Mutating a minibinder against a Nocardiopsis HAD domain protein

The target is a HAD domain-containing protein from an unclassified Nocardiopsis, and the sequence shown may be just one domain of it.

Target sequence: MRHPPYLLLDVDGVLNPFPGPSGSLPPRHRPHRVTYRGEPGIPLWLRPEHGTWITALRSTGLAHPVWATSWQADAHNAIGPRLGLAPMDHIDFDPDHPRTRHPHGYLWKRDTVATWAERRPLAWIDDDFTPLDHTWAKDRADSGAPTLLIQPDPYQGLQREHIDAVRTWAIAVLHQENEERRTGDVPRPRTAAPVHTAAHTPRLHGSR

Starting binder, 65 residues: KYKRYFFIAEYYFKQYGRNEEGLRFFVELLKEKGKSDKEIREILKYVLERTSNEKYREVLRKYLS

In silico complex, binder last:
């Protein structure tokens, strides 16, 4: 079995959408209290179906899920288990990096993700993509590194249609790789990029 | 040190969508944790001094005034 495409998952605005006015829970989400940054009792709301959907992609060999979130190790420790997800690694973002847009106007995560993923097939779910990120993804895909960006409405979070898009895309990517291997035309995808696990490094908001 | 509260405050400001509502829910969290009005103001001052987001600064200044 070849390595499945990466599936990068944000948390806030995706699995933990923005609540409605007055703090009301989003549809189908259940409230939880978790430890964040060493502080217990931080509220969030999770939809159990998200765990089921991600698990199905993983178990059928269509996705290798990885946390790409400012929650870093807290996503693994507090969020994944509540969704019934098997352990997932996370991308280690610089704790001192400001969580504002890159000075050139694109998502602050993008340079780290691009370096981390190298040329590997990549699906990425995040509510904060800019038009520049969509251009980057198109250029990356055109250069021969399959790339899919999925941008949920942050007030609804992850929906079935987003998972269906990932599934369809992943099937096509794997089919194309099989066709190319059978004909001998295409370099094999490189091994998975290293996954950073140093989530204990303090994060610093990039101000003042 | 209130460093972790800086990150938690920023979580609240982002998640609740409107800065004043996020601040209200963050203050409610601190009250639930037994923080006095004095300590809450100290935490919010710490956040104000460190956040780079001008919308958050505006909301914090209004509350602290």
């Amino acid at each position: 079995m070849r390595h499945p495409p990466y599936l990068l998952l944000d948390v806030d605005g995706v699995l933990n959408p923005f609540p409605g006015p007055s703090g009301s829970l989003p549809p189908r989400h259940r409230p939880h209290r978790v430890t964040y940054r060493g502080e217990p009792g931080i509220p969030l709301w999770l939809r159990p179906e998200h765990g089921t959907w991600i698990t199905a992609l993983r178990s059928t060999g269509l996705a290798h899920p990885v946390w790409a979130t400012s929650w870093q190790a807290d996503a693994h420790n507090a969020i994944g288990p509540r969704l019934g997800l098997a352990p997932m690694d996370h991308i280690d973002f610089d704790p001192d990096h400001p969580r504002t847009r890159h000075p050139h106007g694109y998502l602050w995560k993008r340079d780290t993700v691009a370096t981390w993923a190298e040329r590997r097939p990549l699906a990425w779910i995040d509510d904060d993509f800019t038009p520049l990120d969509h251009t980057w993804a198109k250029d990356r895909a055109d250069s021969g590194a399959p790339t899919l960006l999925i941008q949920p409405d942050p007030y609804q979070g992850l929906q079935r249609e987003h998972i269906d898009a990932v599934r369809t895309w992943a099937i096509a990517v794997l089919h194309q790789e099989n066709e190319e291997r059978r004909t001998g035309d295409v370099p094999r995808p490189r091994t998975a990029a290293p996954v950073h696990t140093a989530a204990h490094t303090p994060r610093l908001h990039g101000s003042r | 040190k209130y460093k972790r509260y800086f990150f938690i405050a920023e979580y609240y400001f982002k998640q609740y969508g409107r800065n004043e509502e996020g601040l209200r829910f963050f203050v409610e969290l601190l009250k639930e944790k037994g923080k006095s009005d004095k300590e809450i103001r100290e935490i919010l001052k710490y956040v104000l001094e460190r956040t780079s987001n001008e919308k958050y600064r505006e909301v914090l200044r209004k509350y602290l005034s």

The target's site combines a strand region, including R33, E39, I42, P43 and W45, with loops bearing F18, P19, W71 and the acidic D10, D12, D96, D127 and D128. The binder meets it mainly through helix 1, with further contacts from helix 2. All structures here, and every gain, loss or tie, are computed rather than measured. Each step mutates the baseline, the best design so far.

Step 1. E32L/E49R ranks lower than the starting design. The binder's E32, on helix 2, forms a salt bridge with target R33, whereas leucine makes no lasting contact. Position 49, on helix 3, stays off the target with either side chain. Binder Y5 and K14 also lose their bonds to target E39 and D128. The broken bridges are a plausible cost, but the two mutations cannot be judged separately.

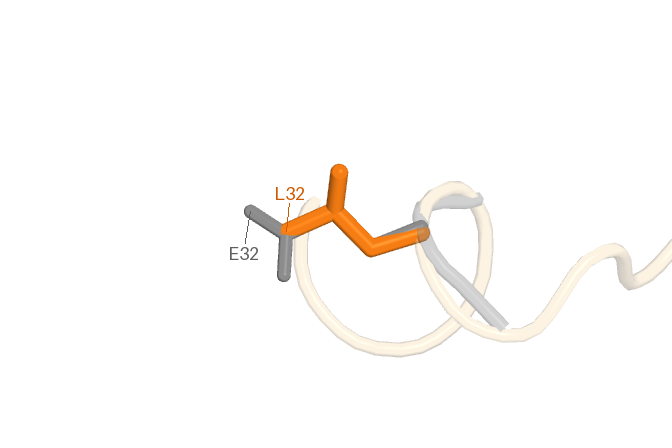
E32L, with the old binder overlaid on the new pose, the old side chain gray and the new one orange; target residues, blue in close-ups, are too distant to appear. Here and below, any dashes link polar atoms that lie close in one sampled model; the text goes by what most predictions agree on, which may be fewer bonds.

Step 2. E32D comes out behind in the prediction. Aspartate keeps the negative charge but is one methylene shorter, and the bridge to target R33 disappears. A new contact between binder F7 and target D96 does not compensate. Reach seems to matter as well as charge.

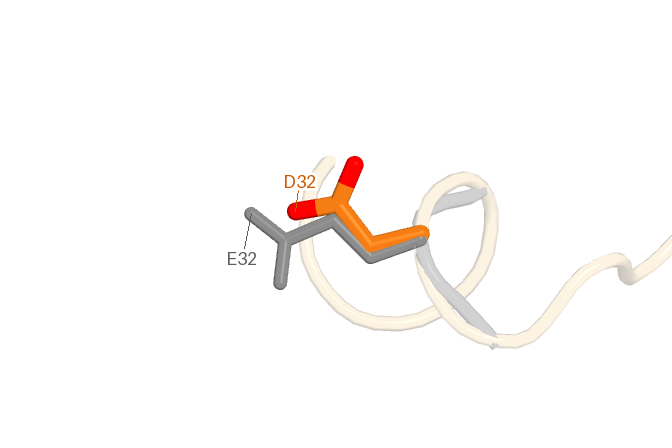
E32D, with the old binder overlaid on the new pose and no target residue near enough to draw.

Step 3. Y12F is predicted to improve binding and becomes the baseline. On helix 1, tyrosine and phenylalanine both rest against target P43, so the contacts do not explain the gain. Possibly the hydroxyl, with no hydrogen-bond partner on the target, is an unnecessary polar group beside a nonpolar proline ring.

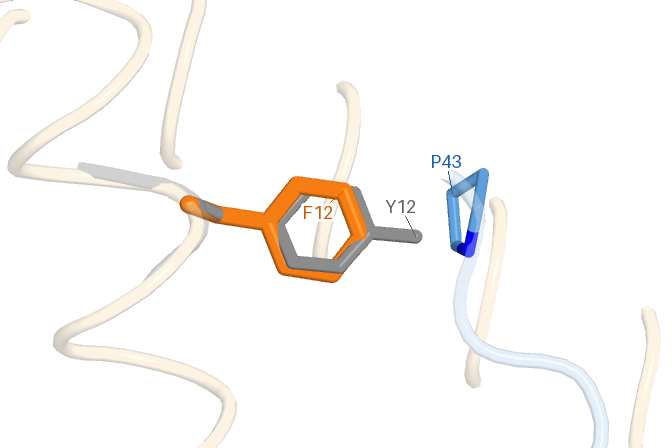
Y12F beside target P43.

Step 4. F7M/K14E ranks far lower. On helix 1, methionine keeps phenylalanine's contact with target R37 and adds D96. The binder's K14 lies against target F18 and pairs with D128, while glutamate only grazes F18 and R99. Binder Y5 also loses its hydrogen bond to target E39. Reversing a charge beside an acidic patch is the likelier cause, although neither mutation is tested alone.

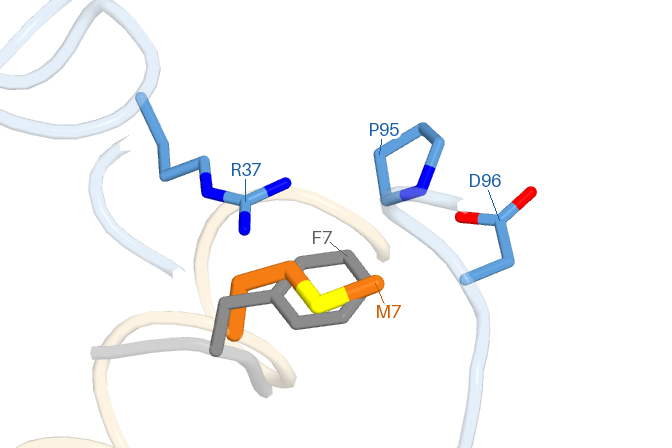
F7M with target R37, P95 and D96.

Step 5. E21R/E32Y is inferior by the score. On helix 2, the binder's E21 only brushes target S22 and G23, and arginine instead hydrogen-bonds to the backbone of target P21. Tyrosine at 32 gives up the R33 bridge and finds no other partner. The new bond may be worth less than the lost ion pair.

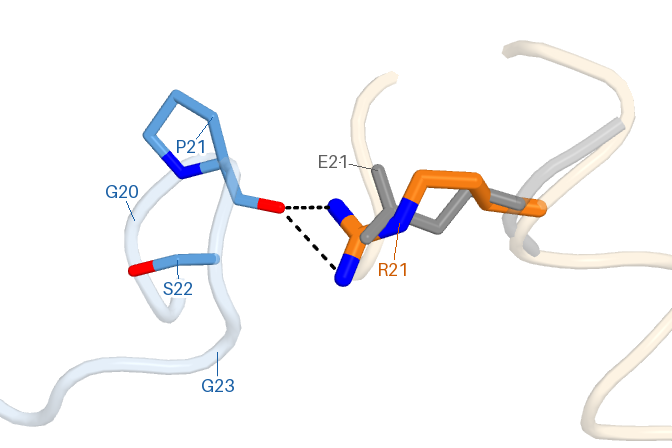
E21R beside the target's G20, P21, S22 and G23.

Step 6. E21I is predicted to impair binding. Isoleucine loses glutamate's faint contact with target S22 and G23, which seems too little to explain the result. A hydrophobic, beta-branched side chain may simply suit this helical position at the rim less well.

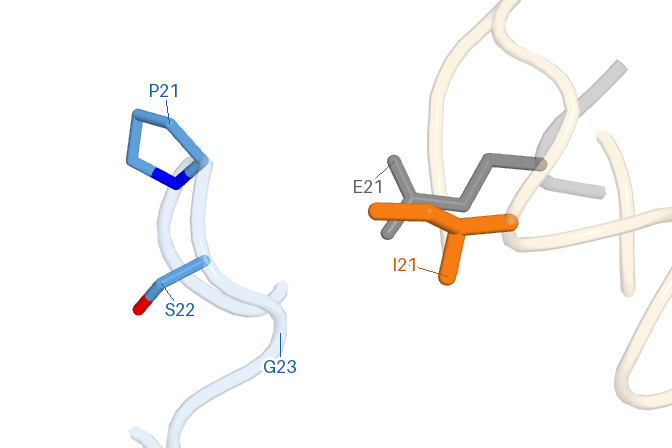
E21I near target P21, S22 and G23.

Step 7. Q15N ranks about level with the baseline and is not kept. On helix 1, glutamine hydrogen-bonds to the backbone of target P17 and leans on F18. The shorter asparagine keeps the F18 contact but bonds to target D12 instead. One polar interaction apparently substitutes for another.

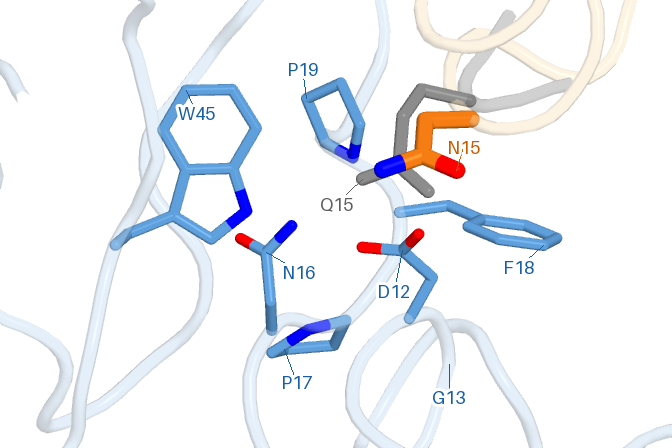
Q15N among target D12, N16, P17, F18, P19 and W45.

Step 8. F7I/E32N comes out far behind in the prediction. Isoleucine retains the contact with target R37 and adds Y36, but the neutral asparagine loses the R33 bridge. Along helix 1, binder Y5 lets go of target E39 and binder I8 of target I42, while binder Y11 picks up Y36. The disruption is spread out and cannot be assigned to either mutation.

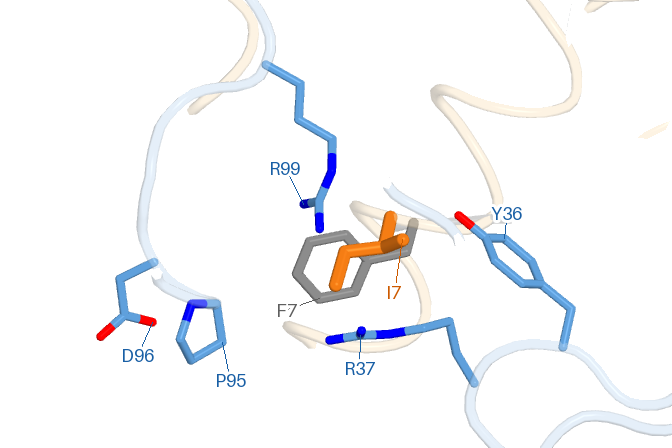
F7I with target Y36, R37, P95, D96 and R99.

Step 9. E32Q ranks lower. Glutamine has glutamate's length without its charge, and the salt bridge dwindles to a glancing contact with target R33, although binder K14 gains a contact with target D12. Together with E32D, this suggests that position 32 needs both the length and the charge.

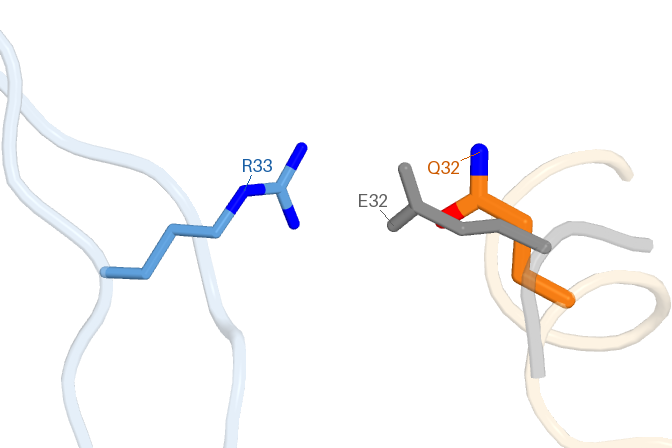
E32Q beside target R33.

Step 10. Q15V is superior by the score and joins Y12F in the baseline. Glutamine's hydrogen bond to target P17 and its contact with F18 give way to valine's contacts with target D12, P19 and W45. Binder K14 also settles against D12. A compact nonpolar group seems to fit among these rings well enough to outweigh the lost bond.

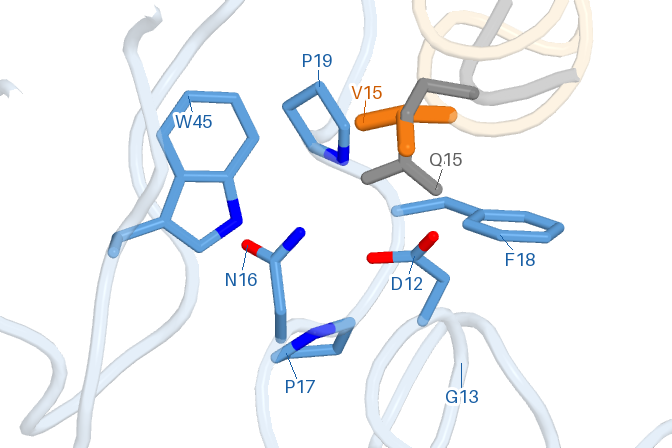
Q15V among target D12, N16, P17, F18, P19 and W45.

Step 11. S52N leaves the ranking essentially unchanged and is set aside. In this binder loop, serine skims target T100, and asparagine skims both P98 and T100. Binder V15 loses its contact with target W45. Such peripheral changes appear to count for little.

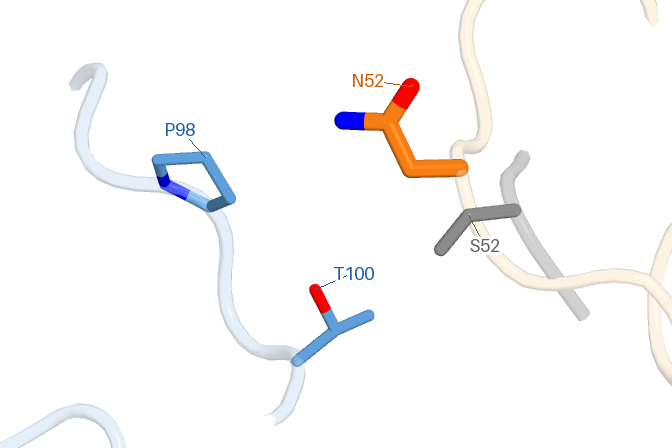
S52N near target P98 and T100.

Step 12. E32R is predicted to impair binding severely. The binder adopts a different pose, in which the arginine lies against target D12, Y36 and W71, forms a salt bridge with D12 and makes a backbone hydrogen bond to S70. Repulsion from target R33, glutamate's former partner, may disfavor the original pose. More contacts at one residue need not mean a better interface.

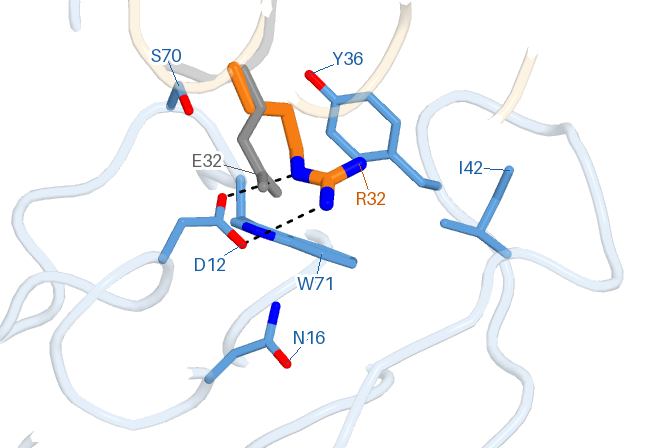
E32R, with the old binder overlaid on the new pose, among target D12, N16, Y36, I42, S70 and W71.

Step 13. V15Y ranks far lower. Tyrosine keeps valine's contacts with target P19 and W45 and adds N16 and F18, but both it and binder K14 lose touch with target D12. Since glutamine, asparagine and valine all fare better here, the ring is probably too bulky for the space.

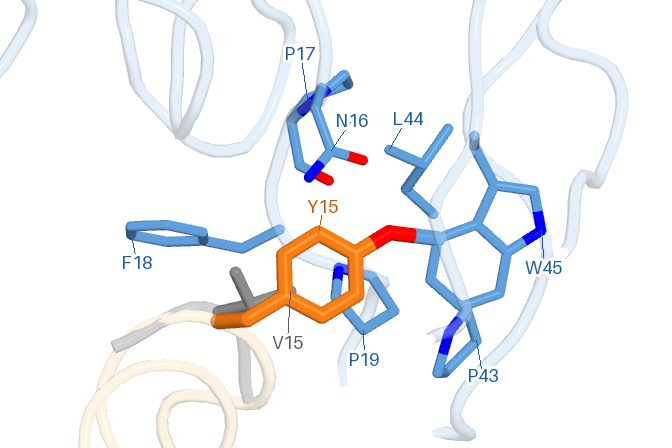
V15Y with target N16, P17, F18, P19, P43, L44 and W45.

Step 14. E10Q/Y56E comes out ahead in the prediction, and both mutations enter the baseline. On helix 1, the binder's E10 has no persistent target contact, and glutamine only just reaches target P98. Position 56, on helix 4, is off the interface before and after. Binder F7 gains target D96, while binder V15 loses W45. Removing a negative charge near acidic target loops may help, but the contacts offer little explanation and neither mutation can claim the credit.

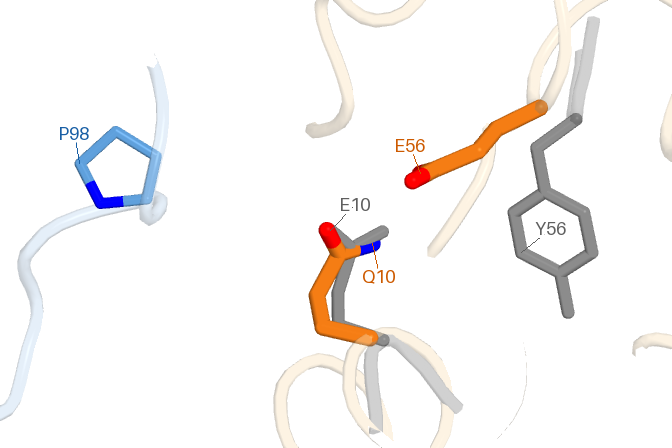
E10Q/Y56E, with target P98 drawn.

Step 15. S52N, made on the updated baseline, again ties by the score and is not carried forward. Asparagine sits more firmly against target T100 than serine does, yet the closer contact brings no predicted benefit.

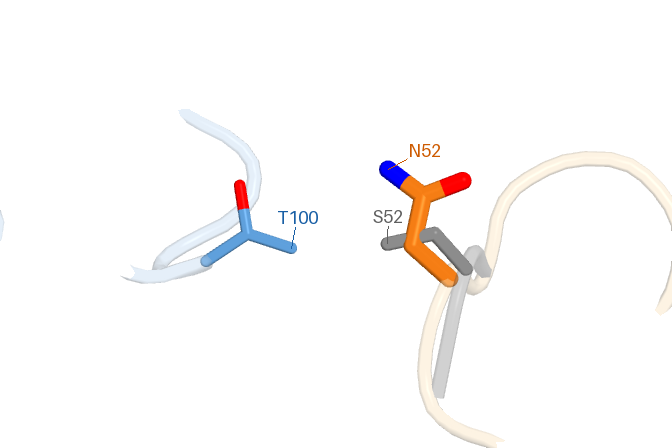
S52N beside target T100.

Step 16. N53D has a neutral effect on predicted binding, so the baseline stays. Neither side chain in this binder loop engages the target. Binder K14 loses a salt bridge to target D10 at no evident cost, perhaps because other acidic partners lie nearby.

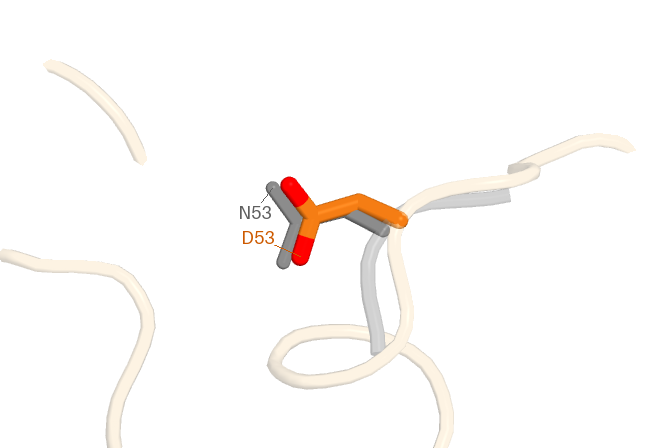
N53D, with no target residue near enough to draw.

The best design is the one from step 14, carrying E10Q/Y12F/Q15V/Y56E. It ranks far higher than the start, and its interface is predicted with confidence.

Final binder: KYKRYFFIAQYFFKVYGRNEEGLRFFVELLKEKGKSDKEIREILKYVLERTSNEKEREVLRKYLS

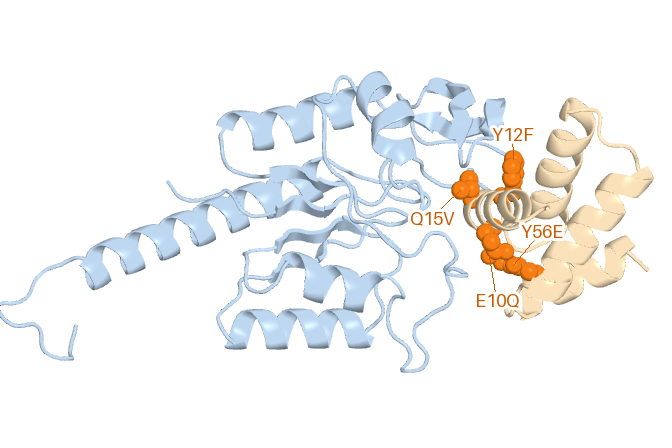
The final complex, with the target pale blue, the binder pale orange and side chains that differ from the start as orange spheres.

For this target, the predictions favor a helix with a largely nonpolar face and well-placed charges around it. Binder F7 lies against target R37, D96 and R99, and binder I8 against target Y36, E39 and I42. Binder Y11 contacts target D12, I42 and W71 and hydrogen-bonds to N16 and the P43 backbone, while binder Y16 covers target P19 and W45. Of these, only F7 is varied, and never alone. Phenylalanine is preferred to tyrosine at binder position 12, and a compact valine at 15, beside target D12 and F18.

Among the charges, the predictions favor glutamate at binder position 32, opposite target R33, over every alternative tried. The final model also pairs binder K14 with target D10, D127 and D128, binder K3 with target D96, and binder R4 and K33 with target E39, which binder Y5 hydrogen-bonds as well. The changes to avoid, by these predictions, are shortening, neutralizing or reversing E32, placing a large ring at 15 or isoleucine at 21, and probably putting an acid at 14.